Tuning a minibinder against a Paenibacillus AraC effector-binding domain

The target was an AraC effector-binding domain-containing protein from Paenibacillus, and the binder was a 65-residue protein with three helices. Every structure and outcome here was computed, and none was measured in an experiment.

Target sequence: MNWRIEQREAFEVFGIERNFRFDEAGKIPVFWDECRQNGDYEKLFDAAGGARYPDGRGVPLEDGSFVIHAVCGYSDLGDNAYPYLICALKKPDHNTTGFKVVQIPKATWAVFRSEKTDRIGTEIPILFKQANSEWLPSSGYDHANGPNMEMYYTAPDGNYFEELWIPVKRAS

Starting design: MIDKIFSYVLNLSMFRLFKLRRKNGGKVDESHIEEILKRLKESGYSDEELEEIAEMLEEYLKKRN

The binder's first helix lay across the site, with its Tyr8 reaching target Tyr84 and Glu150, and its Leu12 and Phe15 against target Tyr82. The second helix covered target Phe22 and Asp23, while the third ran from target Lys129 to Asp142. Each variant was compared with the parent, the best design up to that point. Mutated residues always belong to the binder, and the residues they touch belong to the target.

1. The first variant was S7G+R39I. Ser7, in the first helix, had rested on Pro125. Arg39, in the second, had touched Phe22 and formed a salt bridge with Asp23, but lay near the target's positive Arg21. With these mutations, predicted binding came out much stronger, and the variant became the parent. Ile39 packed on Phe22 and Asp23, while Gly7 only grazed the target. Removing charge repulsion while covering an aromatic ring probably helped, though neither mutation was tested alone.

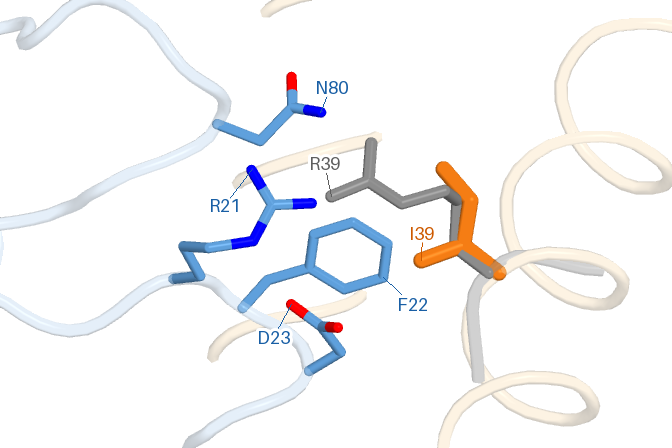
R39I beside target Arg21, Phe22 and Asp23, with the old side chain gray, the new one orange and target residues blue. The close-ups each come from a single predicted structure, whose polar contacts are dashed; the text follows the consensus of the predictions, so the two can differ.

2. In K4H+S43Y, Lys4 had touched Pro125 and hydrogen-bonded to the Gly121 backbone, and second-helix Ser43 had hydrogen-bonded to Asp23. Once both were in the sequence, predicted affinity was far lower, and the parent stayed. No reliable bound arrangement emerged. Histidine may have lacked lysine's reach, or tyrosine may have crowded a spot suited to a small side chain.

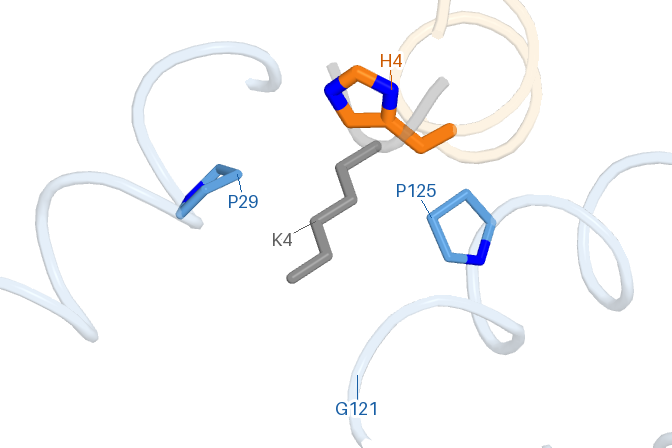
K4H near target Pro29, Gly121 and Pro125.

3. L10Q+I39A replaced Leu10, which lay against Lys129, and Ile39, which covered Phe22 and Asp23. The calculation suggested that the pair greatly weakened binding, so it was dropped. The binder could not be placed with confidence. Both mutations removed nonpolar surface, a plausible cost at the interface or within the binder's own core.

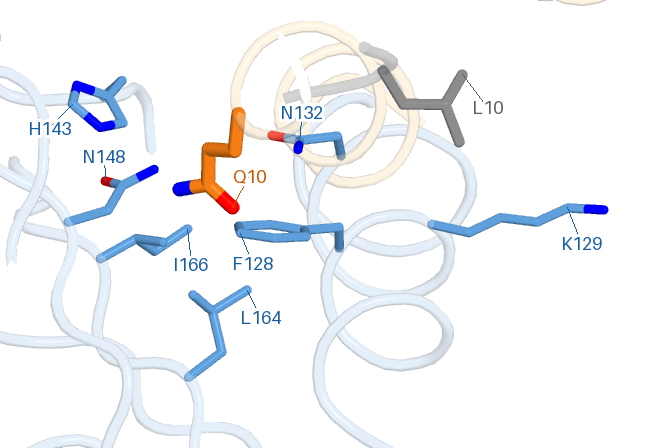
L10Q, with the variant laid onto the parent's pose, near target Phe128, Lys129 and Asn132.

4. Y8L+F15L changed two first-helix aromatics. Tyr8 had packed among Ala25, Ile28, Pro29 and Phe128 and hydrogen-bonded to Tyr84 and Glu150; Phe15 had touched Cys72, Tyr82 and Asn148. Once the leucines were introduced, the modelled interaction weakened sharply, and the parent stayed. Leu8 reached only Pro125 and Phe128, while Leu15 kept Tyr82 and met His143 but lost Cys72 and Asn148. Leucine, shorter and without a hydroxyl, probably could not fill tyrosine's pocket.

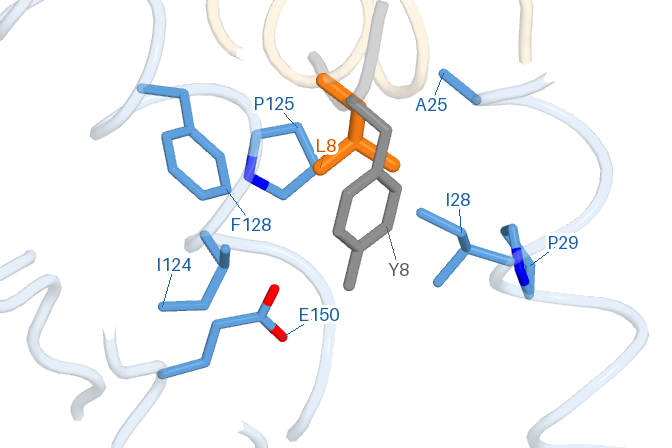
Y8L among target Ala25, Ile28, Pro29, Phe128 and Glu150.

5. L10M+R21H altered Leu10, against Lys129, and the binder's Arg21, which formed a salt bridge with Asp142. With this pair, computed binding came out far weaker than for the parent, which was retained. Met10 still touched Lys129, but His21 had no lasting partner. The lost salt bridge was the likelier cause, since histidine is shorter than arginine and mostly uncharged.

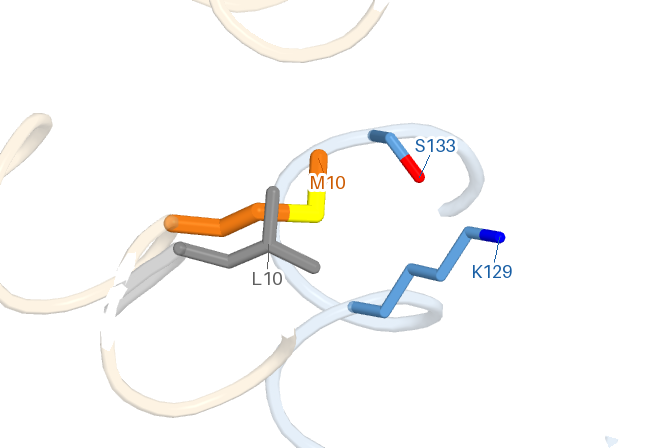
L10M near target Lys129 and Ser133.

6. N11G+R22K changed Asn11, which touched Phe128 and hydrogen-bonded to Asn148, and the binder's Arg22, which engaged Asp76 and Asn145. Once these were in place, expected affinity was lower, and neither was kept. Gly11 scarcely reached the target, Lys22 held only Asn145, and the binder's Tyr8 lost its bond to Tyr84. Glycine may have both removed a useful polar contact and loosened the helix.

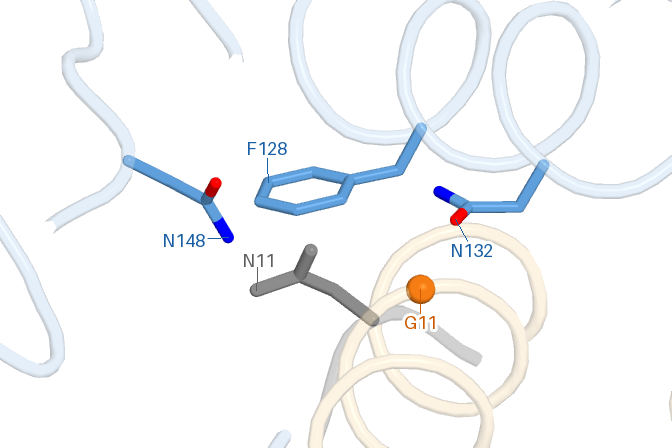
N11G near target Phe128, Asn132 and Asn148.

7. In K19L+Y60H, first-helix Lys19 had bonded to Asp76 and the Leu77 backbone, and third-helix Tyr60 had packed on Leu136 and hydrogen-bonded to Asp142. The prediction was that the pair weakened binding greatly, so the parent stayed. Leu19 merely brushed Asp76, His60 made no persistent contact, and the binder's Phe15 slipped off Cys72. Each replacement apparently lacked the reach or polar tip its site needed.

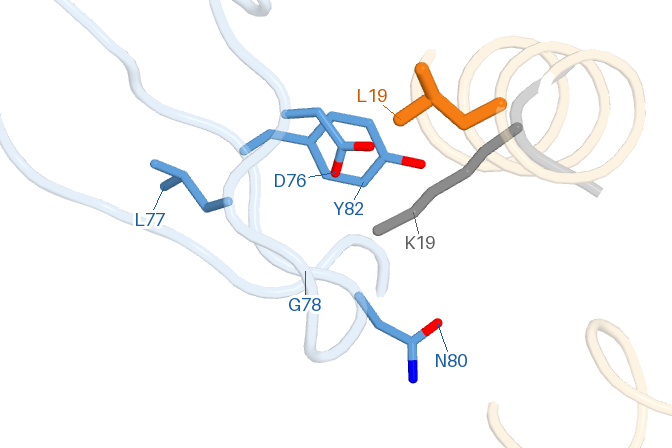
K19L beside target Asp76, Leu77 and Gly78.

8. L40N+Y60L replaced second-helix Leu40, which covered Phe22 and Asp23, and Tyr60, against Leu136 and Asp142. Once they were introduced, the predicted interaction became much weaker, and the variant was discarded. It had no dependable pose. Asparagine is a poor cover for an aromatic ring and leucine cannot hydrogen-bond to aspartate through its side chain, so either could have been responsible.

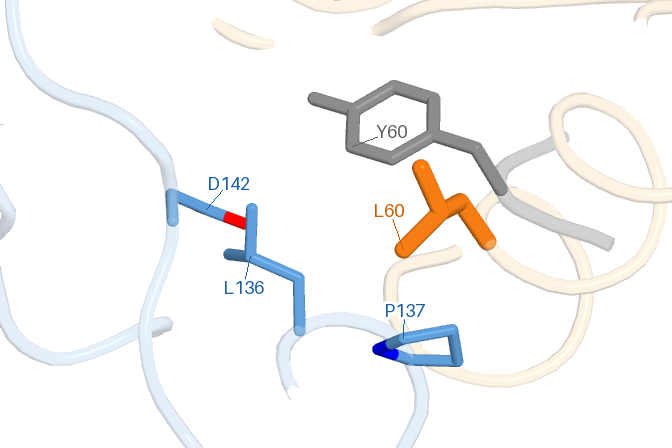
Y60L near target Leu136, Pro137 and Asp142.

9. D3S+F15M changed Asp3, in the opening loop and hardly touching Pro125, and Phe15, against Cys72, Tyr82 and Asn148. With these mutations, modelled binding came out stronger, and the variant became the parent. Ser3 remained peripheral, and Met15 kept Cys72 and Tyr82. Nearby, the binder's Phe18 gained Leu136 and its Lys19 reached Ala81 and Tyr82. Flexible, unbranched methionine may have let the helix settle, although Ser3 could have contributed.

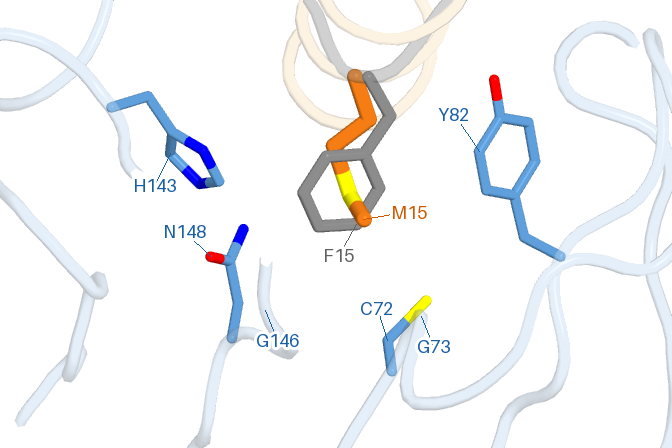
F15M among target Cys72, Tyr82, His143 and Asn148.

10. I5A+R16H altered first-helix Ile5, resting on Gly26, and Arg16, which touched Phe22 and hydrogen-bonded to Asp79, Asn80 and Tyr82. Once both were in the sequence, computed affinity was higher, and they were carried forward. Ala5 kept Gly26, while His16 packed against Phe22, Asn80 and Tyr82 and hydrogen-bonded to Tyr82. The binder's Leu12 also gained Cys72. A compact polar ring may have suited these aromatic neighbours, though alanine's share was unknown.

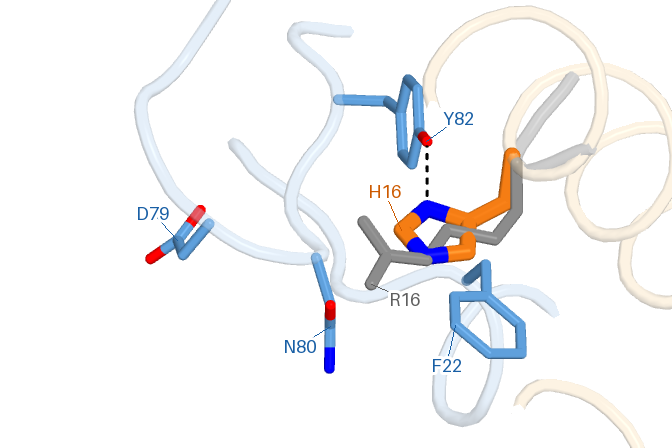
R16H beside target Phe22, Asn80 and Tyr82.

11. E52L+R64M changed two third-helix charges. Glu52 had formed a salt bridge with Lys129, and Arg64 had hydrogen-bonded to the backbone of Leu136, Pro137 and Tyr141. The calculation suggested that binding was about unchanged, and the parent stayed. Leu52 lost steady contact, while Met64 packed on Pro137 and Asp142. Either those polar bonds were worth little, or the new packing offset them.

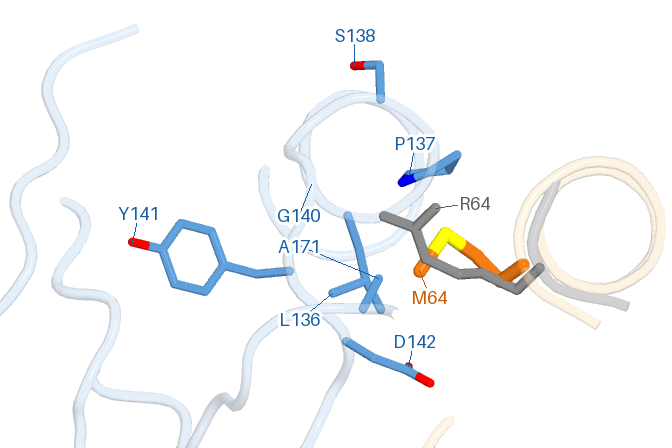
R64M near target Leu136, Pro137, Tyr141 and Asp142.

12. G7D+Y8E replaced Gly7, which skimmed Pro125 and Phe128, and Tyr8, in its pocket beside Tyr84 and Glu150. Once the acids were introduced, the modelled interaction weakened, and they were not kept. Asp7 touched Pro125, while Glu8 kept Ala25, Ile28 and Pro29 but lost tyrosine's hydrogen bonds. Its negative charge near Glu150 was probably unfavourable.

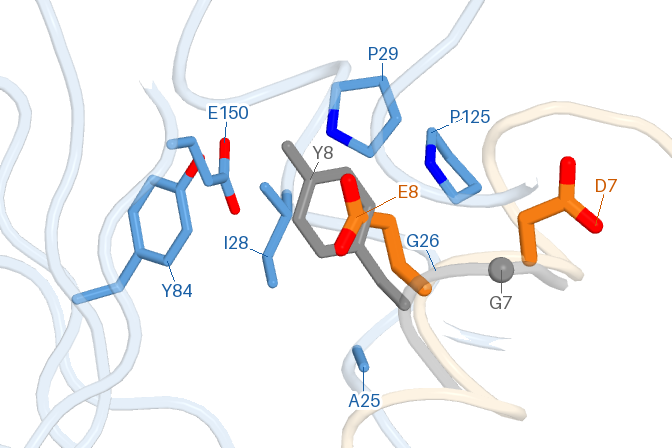
Y8E and G7D near target Ile28, Tyr84, Pro125 and Glu150.

13. Y8M+H16F changed Tyr8, hydrogen-bonded to Tyr84 and Glu150, and His16, hydrogen-bonded to Tyr82. With this pair, predicted binding came out weaker than for the parent, which stayed. Met8 packed on Ala25, Ile28 and Tyr84, and Phe16 on Phe22 and Asn80, but those hydrogen bonds were gone. Nonpolar bulk alone seemed insufficient at one or both sites.

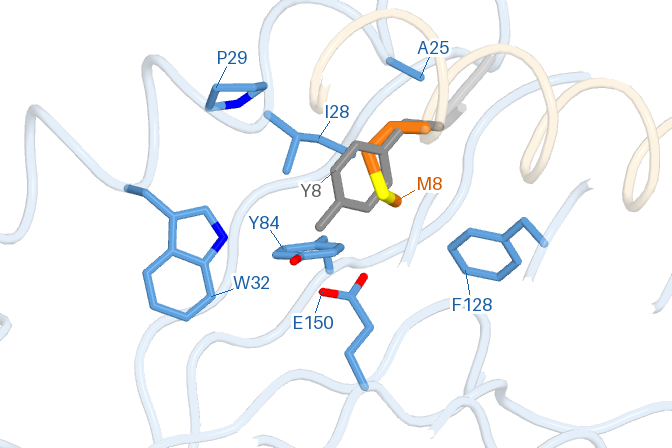
Y8M among target Ala25, Ile28, Tyr84 and Glu150.

14. In L12D+E59L, Leu12 had sat among Phe22, Ala25, Cys72 and Tyr82, and third-helix Glu59 had touched Pro137. Once these were in place, expected affinity was far lower, and the variant was dropped. Leu59 kept Pro137, but Asp12 lost Ala25 and Cys72, and the binder's Ile2 left the target. Burying a charge among hydrophobic residues probably cost more than aspartate's new hydrogen bond to Tyr82 returned.

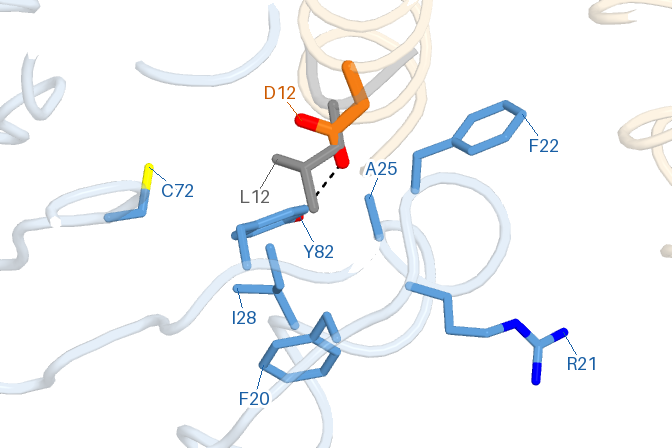
L12D among target Phe22, Ala25, Cys72 and Tyr82.

15. F18I+Y45Q altered first-helix Phe18, against Leu136 and His143, and loop residue Tyr45, which touched Asp23 and hydrogen-bonded to its backbone. The prediction was that binding stayed about the same, so the parent remained. Ile18 kept only His143 and Gln45 had no steady partner. The lost contacts were apparently dispensable, or were offset by a new salt bridge from the binder's Lys23 to Asp76.

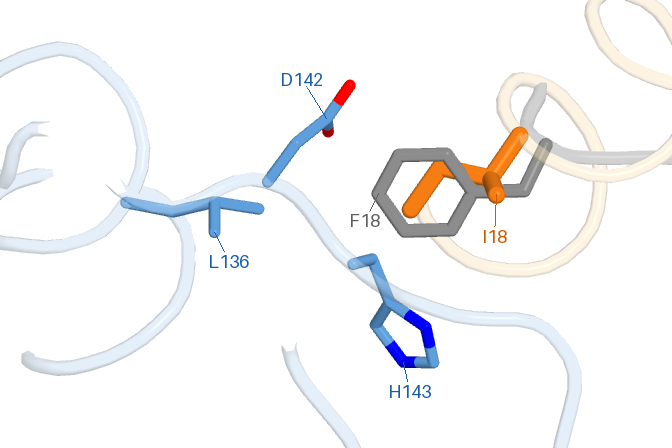
F18I near target Leu136, Asp142 and His143.

16. L12P+Y60F replaced Leu12, in the patch around Phe22 and Tyr82, and Tyr60, against Leu136 and Asp142. Once they were introduced, the computed interaction weakened greatly, and the parent stayed. No convincing complex was obtained. Proline probably disrupted the main binding helix, which obscured any cost of removing the Tyr60 hydroxyl.

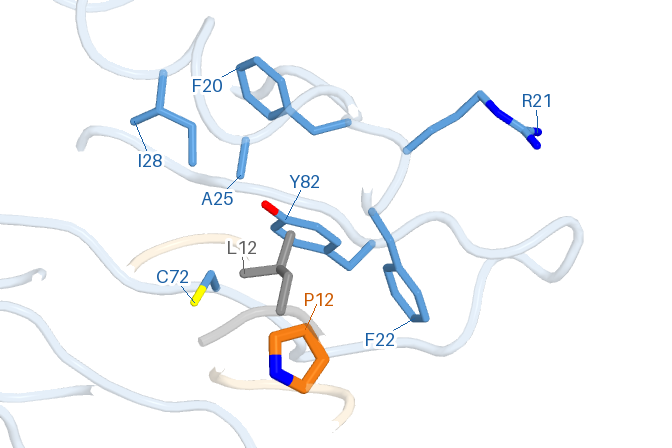
L12P near target Phe22, Ala25, Cys72 and Tyr82.

17. R22A+M56I changed the binder's Arg22, hydrogen-bonded to Asn145, and third-helix Met56, lying on Asn132 and Ser133. With these mutations, predicted binding came out about equal to the parent's, and they were not adopted. Ile56 kept methionine's partners, while Ala22 hardly reached Asn145. Arginine thus seemed optional here, which pointed toward Gly11 as the problem in variant 6.

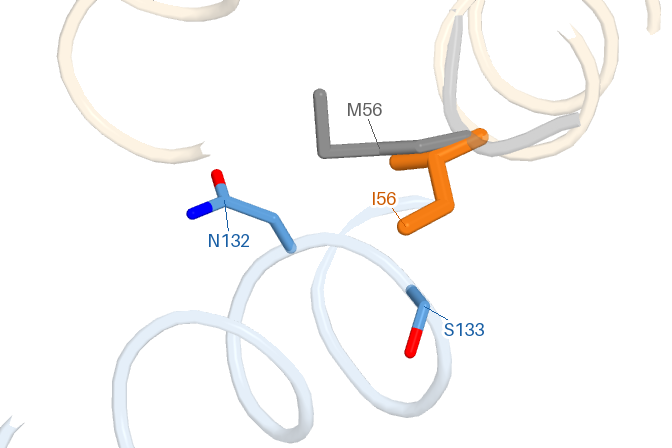
M56I beside target Asn132 and Ser133.

18. F18L+L40K altered Phe18, against Leu136 and His143, and Leu40, over Phe22 and Asp23. Once both were in the sequence, modelled affinity was far lower, and the parent stayed. Leu18 kept His143, much as the tolerated Ile18 had. Lys40 hydrogen-bonded to the Phe22 backbone but lost leucine's packing, making it the likelier cause.

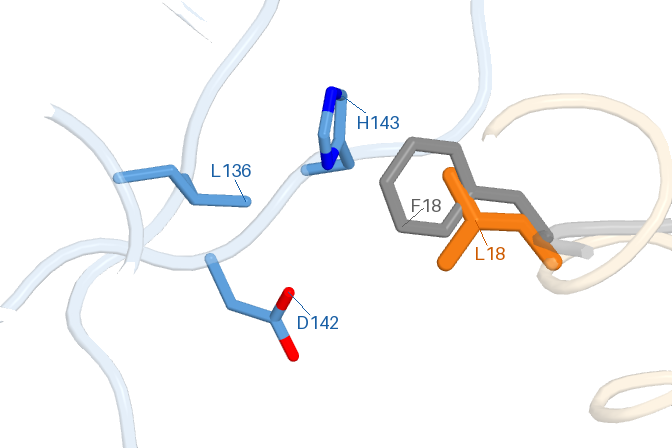
F18L near target Leu136, Asp142 and His143.

The best design overall was variant 10, carrying D3S+I5A+S7G+F15M+R16H+R39I. It was predicted to bind far better than the starting design, with a confidently modelled interface.

Final design: MISKAFGYVLNLSMMHLFKLRRKNGGKVDESHIEEILKILKESGYSDEELEEIAEMLEEYLKKRN

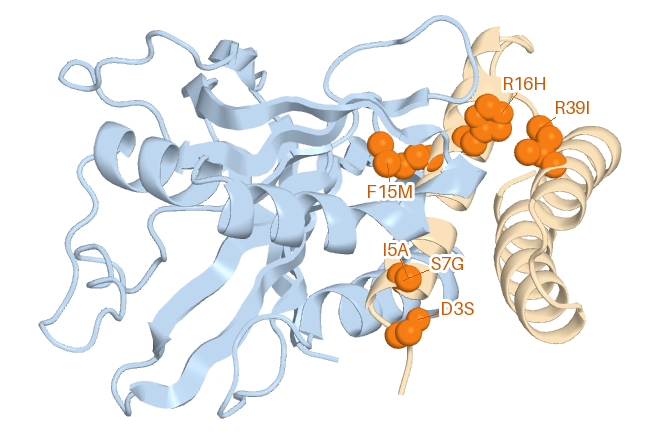
The final complex, with the target pale blue, the binder pale orange and side chains that differ from the start as orange spheres.

Because mutations came in pairs, each position's importance remained an inference. The predictions favoured an unbroken first helix, with tyrosine at binder position 8 to fill its pocket and hydrogen-bond to target Tyr84 and Glu150. Around target Phe22, Cys72 and Tyr82, they favoured leucine at 12, flexible methionine at 15 and a polar ring, histidine, at 16. From the second helix, hydrophobic Ile39 and Leu40 suited target Phe22.

The polar contacts that appeared worth keeping were binder Asn11 to target Asn148, binder Lys19 to the target backbone around Asp79 and Ala81, and binder Arg21 and Tyr60 to target Asp142. Small residues suited binder positions 3, 5 and 7, while positions 18, 22, 45, 52, 56 and 64 tolerated at least one substitution.

The predictions argued against replacing Tyr8, especially with an acid facing target Glu150, and against charge or proline at 12, glycine at 11, polar residues at 40 and positive charge at 39 beside target Arg21. Across the hydrophobic patch, they favoured close packing over a new hydrogen bond gained at its expense.